The target was a PITH domain-containing protein from Agaricomycetes.

Target sequence: MDEATPLDTPSESQAGYGDSTNLFQVVDRDKVNGLNLTVPEDAKELIKSWDMRENTEKYVDSGVDDQLIINVPFTQNVRLRSVLLKLGHGEWAPQRLRLYVNHPSGVGFDEADSLRTQLDIALLQGQSNVTEYPLRVAAFSNVFSISLFFSDAVGEEVTRMYYVGFKGDARQPTKDPNTHLDIAAEHSADAKVIDRLTEKNNTQVQIR

Starting nanobody (numbered sequentially along the chain): EVQLVESGGGLVQAGGSLRLSCVASGITLEGKILAWYRQPPGNERDWVATIKGDKTRYADSVKGRFTVSRDNAKNTLYLQMNSLEPEDTATYYCWDDWHKIWGQGTLVTVSS

Structure prediction before any mutation:
Amino acid sequence: MDEATPLDTPSESQAGYGDSTNLFQVVDRDKVNGLNLTVPEDAKELIKSWDMRENTEKYVDSGVDDQLIINVPFTQNVRLRSVLLKLGHGEWAPQRLRLYVNHPSGVGFDEADSLRTQLDIALLQGQSNVTEYPLRVAAFSNVFSISLFFSDAVGEEVTRMYYVGFKGDARQPTKDPNTHLDIAAEHSADAKVIDRLTEKNNTQVQIR
Amino acid sequence: EVQLVESGGGLVQAGGSLRLSCVASGITLEGKILAWYRQPPGNERDWVATIKGDKTRYADSVKGRFTVSRDNAKNTLYLQMNSLEPEDTATYYCWDDWHKIWGQGTLVTVSS
């Protein structure tokens, strides 16, 4: 993995609101799911309100190795400007994050290496508070879902996560037909980037 | 129709062995993360074992006694349970992590 430098330096939560809004209200929390979690139902517990971002009572652990994927669908298209993370401590801290956008059925481990990764970054270690990672690339301008692939735990056995959040803007459908083609219900590869979402302003746009 | 069907449960004396099977229909288990969970009577469901590719991991309470495996040709997940203890009494469920599907369960009762 190359030494990806985030477009902006990650910061603690003190940089919370700037020119964008916390997207907690537009995460489809009931459809949040994870792969390789010891407790499958707990993926949604990572999605916490801003007030609860530092709470550690609920968390997820990876099951069989130090890899886990969290799939986060949104209730509407969003422009993602940053991701907010609270990692496990010490040996449980993941060191690598890959981001995949607009795979509504999720990203599997076998396909993760062959799919285009929209961002592949090193995670800042030793942070005591929620840390903000800026996402200043065009790939995050029209997102219906995001998959977060955490890996490379310091202890090499288990990855633990406490919190996943997002800052950005809720988007309205554009009039450009090409931005309407992304399909929400399945793998983007199973649905052509298509006009099913190009309907006049009353259809959520899909990706790419 | 998509389903997972467990079998092989039953009554066994402490120290005995059982082999559980989970047969999938309507989906393919190859390439999937698969797991066994168990629910003791009156208690919450507990994780038992997971298989991911060639890697396996076990709950501490079963490590060394239980073995998870799969046969892709038969589309079947297995749990070999040895040295059974009364605390292993539970309904055992298989889980397909990708499709988010539970089986119906098979009861294992271990008598002292």

All structures and binding outcomes here came from computed predictions, not measurements.

## Round 1

The starting nanobody, as parent, received G31R, R57L and K100E. Gly31 (CDR1) had grazed target Asp110, Arg57 (CDR2) had hydrogen-bonded to the target's Gly63 backbone and packed against Val64, and Lys100 (CDR3) had engaged target Asn33 and the Gly34 backbone.

Predicted affinity decreased sharply, and the parent stayed. No reliable pose emerged, perhaps because neither leucine nor glutamate has a side chain that can donate hydrogen bonds to backbone carbonyls.

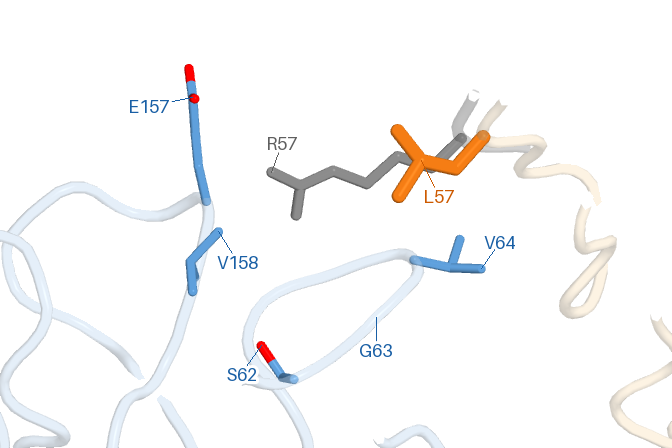
R57L near target Ser62, Gly63, Val64 and Glu157, with the old side chain gray, the new one orange and target residues blue. Throughout, dashed lines are the polar contacts of just the one model drawn; the description keeps to bonds found in a majority of the models.

## Round 2

D97Y, W98Y and K100P all fell in CDR3. Asp97 had contacted target Leu35 and the Asn36 backbone, Trp98 had covered target Leu35 and Gly106 to Gly108, and Lys100 had lain against target Asn33 and Gly34.

The variant was expected to be a much weaker binder and was dropped. Its placement was uncertain. Added bulk at 97, a smaller ring at 98 and a rigid proline could each have spoiled the loop's fit.

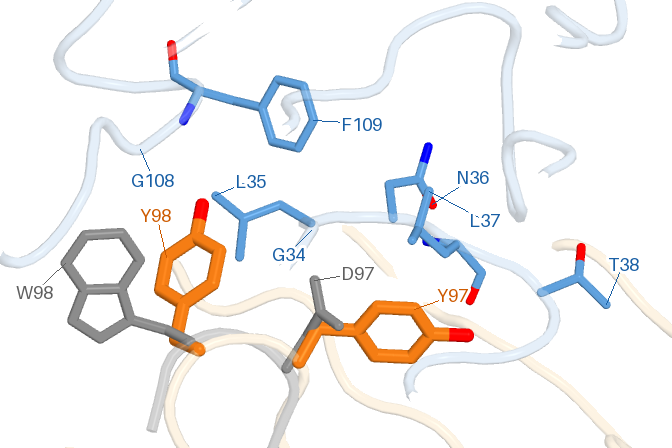
W98Y and D97Y overlaid on the parent's pose, near target Leu35, Asn36 and Gly108.

## Round 3

G31A and D97N came with T50L and R57G in CDR2. Thr50 and Arg57 had both rested on target Val64, with Arg57 also bonding to Gly63. Gly31 had brushed target Asp110, and Asp97 had met target Leu35 and Asn36.

Predicted affinity was far lower, so the parent remained. Leu50 kept the Val64 contact, Ala31 touched nothing consistently, and Asn97 added a hydrogen bond to the target's Gly34 backbone. Gly57 scarcely reached Val64, making the loss of arginine a plausible cause.

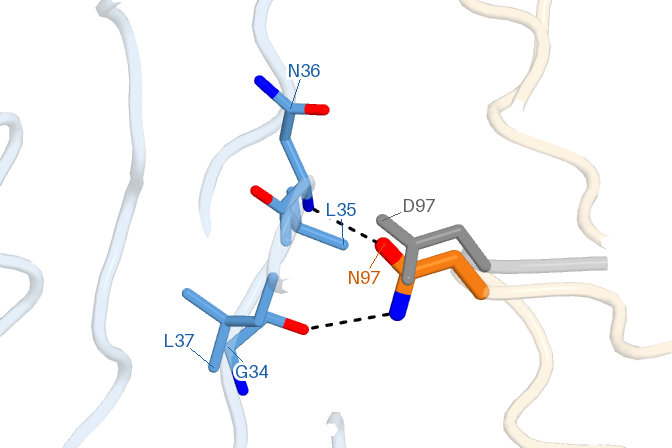
D97N beside target Gly34, Leu35, Asn36 and Leu37.

## Round 4

This round combined G31A, I33L, D97G and K100R. In CDR1, Gly31 had skimmed target Asp110 and Ile33 had packed against target Asn36 and Phe109. Asp97 and Lys100 had lined the target's Asn33 to Asn36 stretch.

A large decrease in predicted affinity ruled the variant out. It had no dependable pose. Glycine at 97 may have removed a backbone hydrogen bond and loosened CDR3.

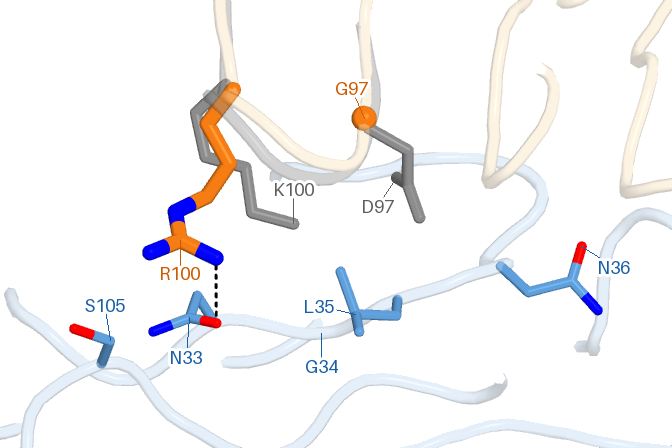
K100R and D97G along target Asn33 to Asn36.

## Round 5

G31D and I33L, at positions facing target Asp110, Asn36 and Phe109, were joined by K52S in CDR2. Lys52 had packed against target Val64, Asp65 and Phe109, with a salt bridge to Asp65 and a hydrogen bond to Gln67.

Predicted affinity decreased steeply, leaving the parent in place. The complex could not be modelled confidently. Serine was probably too short to fill the lysine's space, and Asp31 may have repelled target Asp110.

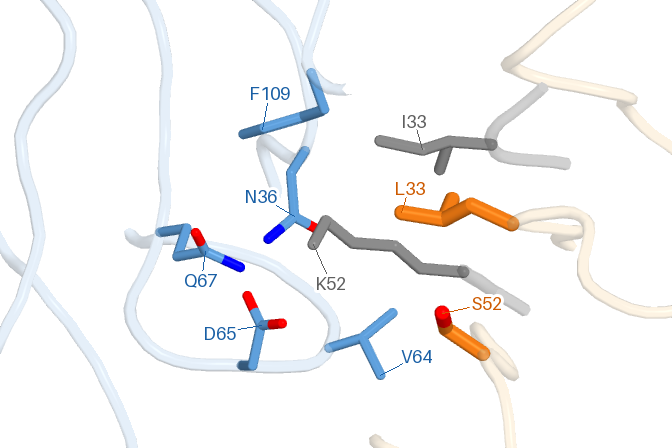
K52S and I33L near target Asn36, Val64, Asp65, Gln67 and Phe109.

## Round 6

I33L was next tried with K52Y and T56K. Ile33 had rested on target Asn36 and Phe109, Lys52 had reached target Val64, Asp65, Gln67 and Phe109, and Thr56 (CDR2) had only grazed Val64.

Predicted affinity increased, and this variant became the parent. Tyr52 packed against Val64 and hydrogen-bonded to target Asp110, Leu33 kept the Asn36 contact, and Lys56 remained peripheral. Framework Tyr37 gained a hydrogen bond to the target's Leu37 backbone. The salt bridge at 52 was thus dispensable. A ring with a polar tip may suit this partly hydrophobic, partly acidic patch, although no mutation was isolated.

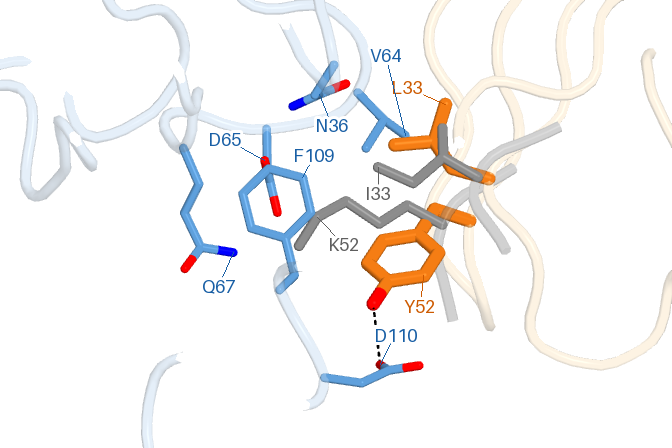
K52Y and I33L near target Asn36, Val64, Phe109 and Asp110.

## Round 7

The mutations were G31T, W98D and K100Q. Gly31 had no consistent contact in this parent. Trp98 had packed against target Leu35, Val107 and Gly108, and Lys100 had engaged target Asn33 and Gly34.

With predicted affinity much lower, the variant was discarded. No credible pose was found, possibly because a small, charged aspartate could not replace tryptophan on a largely nonpolar surface.

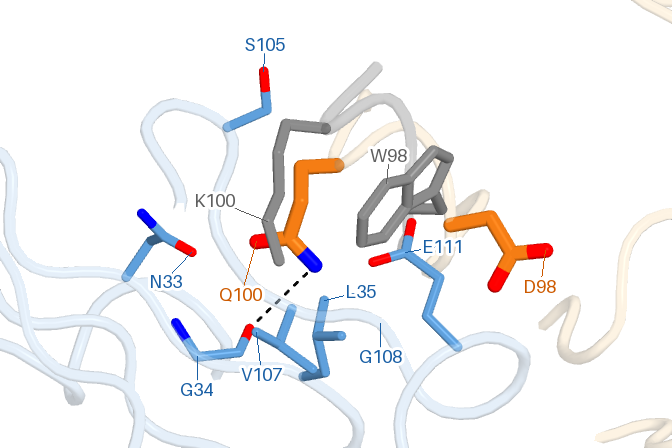
W98D and K100Q near target Asn33, Gly34, Leu35, Val107 and Gly108.

## Round 8

I51T in CDR2 and H99N in CDR3 replaced two residues that had made no lasting contact with the target.

The variant was expected to be a stronger binder and took over as parent. Thr51 just brushed target Val64 and Asn99 had no stable partner, so the contacts did not explain the gain.

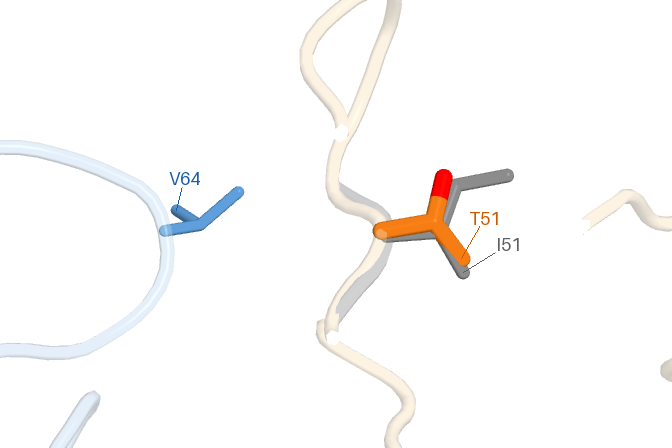
I51T near target Val64, with the old binder overlaid on the new pose.

## Round 9

E30S in CDR1 accompanied T51I, K56D and Y58S in CDR2. Glu30 and Tyr58 had lacked consistent contacts, while Thr51 and Lys56 had lightly touched target Val64.

Predicted affinity was higher, and all four mutations were carried forward, restoring Ile51. The new residues stayed just as peripheral. Framework Trp47 gained packing against target Gly63, while binder Trp102 lost contact with target Pro40. Any benefit was probably indirect.

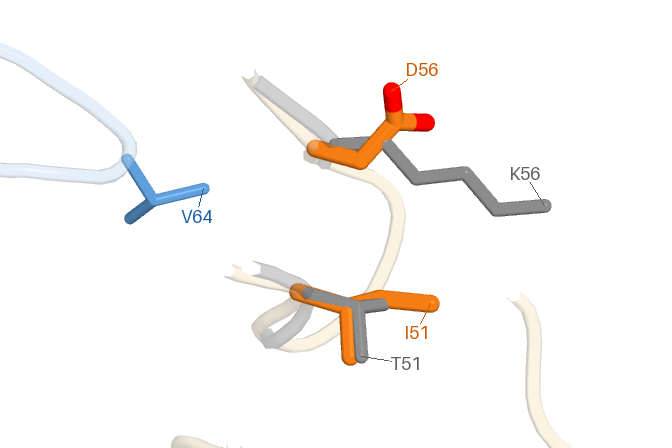
T51I and K56D beside target Val64.

## Round 10

T50P, I51Y and R57H altered CDR2. Thr50 had packed against target Val64, and Ile51 had grazed it. In this parent, Arg57 had hydrogen-bonded to the backbones of target Ser62, Gly63 and Glu157 while lying on Gly63 and Val64.

Predicted affinity decreased greatly, and the parent was retained. Pro50 still met Val64, Tyr51 had no regular contact, and His57 packed on Val64 and bonded only to its backbone. Binder Tyr52 lost target Phe109 and Asp110, and binder Lys55 lost its packing on target Asp65. Histidine probably lacked arginine's reach, and proline may have distorted the strand.

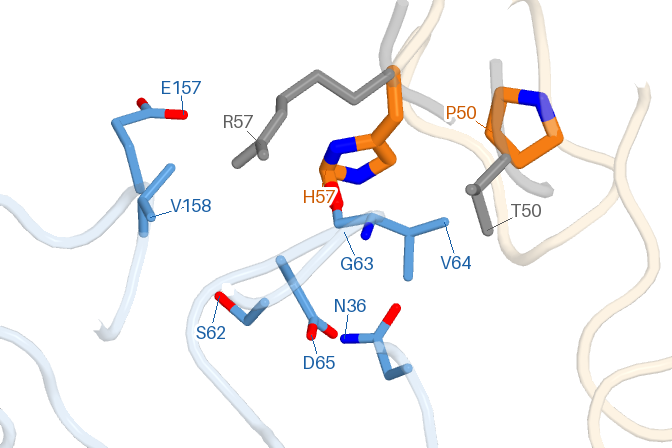
R57H and T50P near target Ser62, Gly63, Val64 and Glu157.

## Round 11

K55M in CDR2 was paired with D97N. Lys55 had formed a salt bridge with target Asp65, and Asp97 had contacted target Leu35 and the Asn36 backbone.

The pair gave a far lower predicted affinity and was not kept. The pose was unresolved. Both mutations removed a charge, and methionine's inability to form the salt bridge may have mattered.

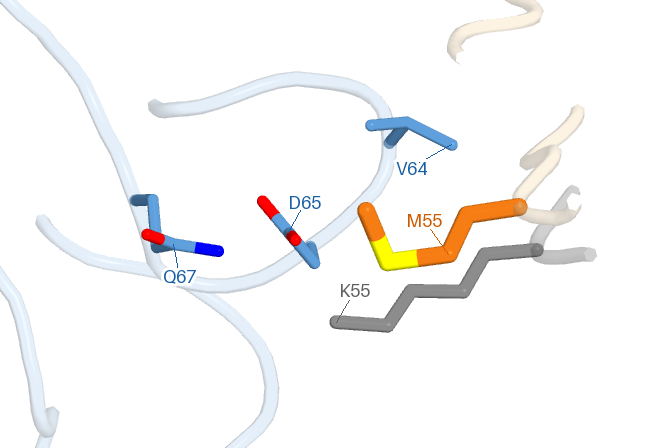
K55M near target Val64, Asp65 and Gln67.

## Round 12

G31D, D56K and D97Q were introduced together. Gly31 and Asp56 had brushed target Asp110 and Val64 respectively, and Asp97 had sat against target Leu35 and Asn36.

This was expected to be a far weaker binder, so the parent stood. No trustworthy pose resulted. Since earlier parents had carried Lys56, the likelier causes were an acid near Asp110 or the longer, neutral side chain at 97.

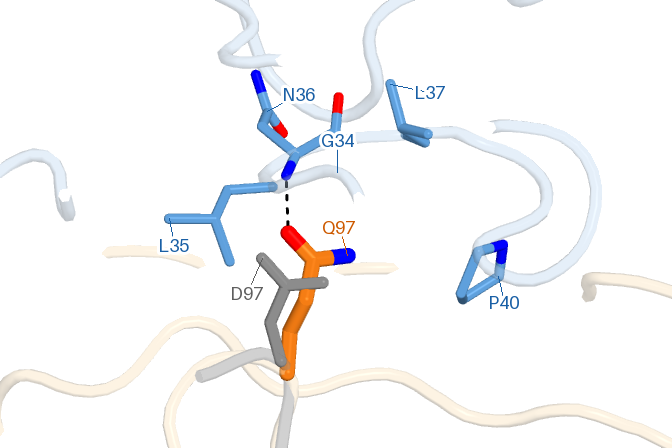
D97Q beside target Gly34 to Leu37 and Pro40.

## Round 13

The variant carried G31V, I51T, K55R and K100Y. Gly31 and Ile51 had skimmed target Asp110 and Val64, Lys55 had paired with target Asp65, and Lys100 had engaged target Asn33 and the Gly34 backbone.

Predicted affinity decreased heavily, and nothing was carried forward. The binding mode was uncertain. Thr51 had been tolerated before and Arg55 preserved the charge, so added bulk at 31 or the loss of Lys100 seemed more likely causes.

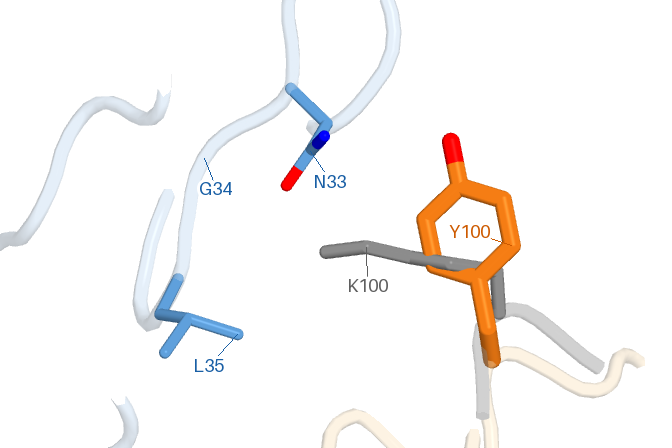
K100Y overlaid on the parent's pose, near target Asn33, Gly34 and Leu35.

## Round 14

D56Y, R57Q and D97L followed. Asp56 had grazed target Val64, Arg57 had bonded to the backbones of target Ser62, Gly63 and Glu157, and Asp97 to that of target Asn36.

The parent stayed, as the variant's predicted affinity was much lower. It could not be placed reliably. Glutamine probably could not span arginine's three partners, and leucine's side chain offered no hydrogen bond.

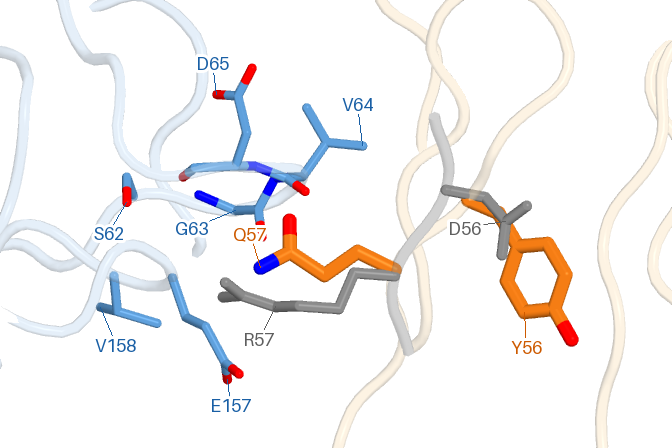
R57Q and D56Y overlaid on the parent's pose, near target Ser62 to Asp65 and Glu157.

## Round 15

L33F, Y52H, R57F and D97N spanned all three CDRs. Leu33 had packed against target Asn36 and Phe109, and Tyr52 had contacted target Val64, Phe109 and Asp110. Arg57 and Asp97 had held their hydrogen bonds to the target backbone.

Predicted affinity decreased markedly, and the variant was set aside. No convincing pose formed. Phe57 could not reproduce arginine's hydrogen bonds, His52 may have fallen short of Asp110, and Phe33 may have crowded Phe109.

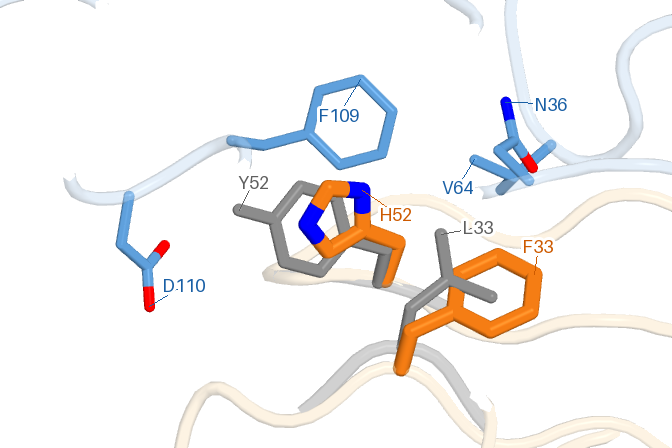
L33F and Y52H overlaid on the parent's pose, near target Asn36, Val64, Phe109 and Asp110.

## What the predictions favored

The best design came from round 9. It differed from the start by E30S, I33L, K52Y, T56D, Y58S and H99N, with a confidently modelled interface and much higher predicted affinity.

Final sequence: EVQLVESGGGLVQAGGSLRLSCVASGITLSGKLLAWYRQPPGNERDWVATIYGDKDRSADSVKGRFTVSRDNAKNTLYLQMNSLEPEDTATYYCWDDWNKIWGQGTLVTVSS

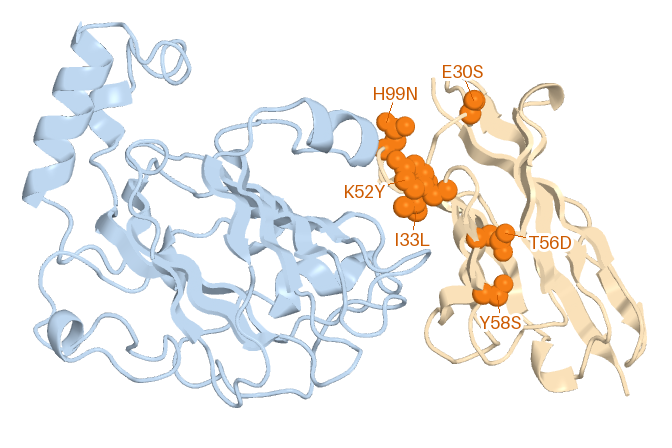
The final complex, with the target pale blue, the binder pale orange and side chains that differ from the start as orange spheres.

The predictions favored a binder that hydrogen-bonded to the exposed backbone of the target's loops and covered the nonpolar patches nearby. In CDR3, this meant a short acid, Asp97, at target Leu35 and Asn36, a broad aromatic, Trp98, over Leu35 and Gly106 to Gly108, and a long hydrogen-bond donor, Lys100, at Asn33 and Gly34.

In CDR2, they favored Arg57 for the backbones of target Ser62, Gly63 and Glu157, Lys55 for Asp65, a compact Thr50 on Val64, and Tyr52 linking Val64, Phe109 and Asp110. An aliphatic residue at binder position 33 suited target Asn36 and Phe109. Binder Tyr37, Arg45, Trp47 and Trp95, which together engaged target Leu37, Thr38, Pro40, Glu41 and Gly63, were never varied.

Binder positions 30, 51, 56, 58 and 99 accepted some change. The predictions argued against putting a side chain on Gly31 or replacing Thr50, Lys55, Arg57, Asp97, Trp98 or Lys100, even conservatively. Every variant that did so had far lower predicted affinity, but each carried several mutations, so the cost of any single one remained unknown.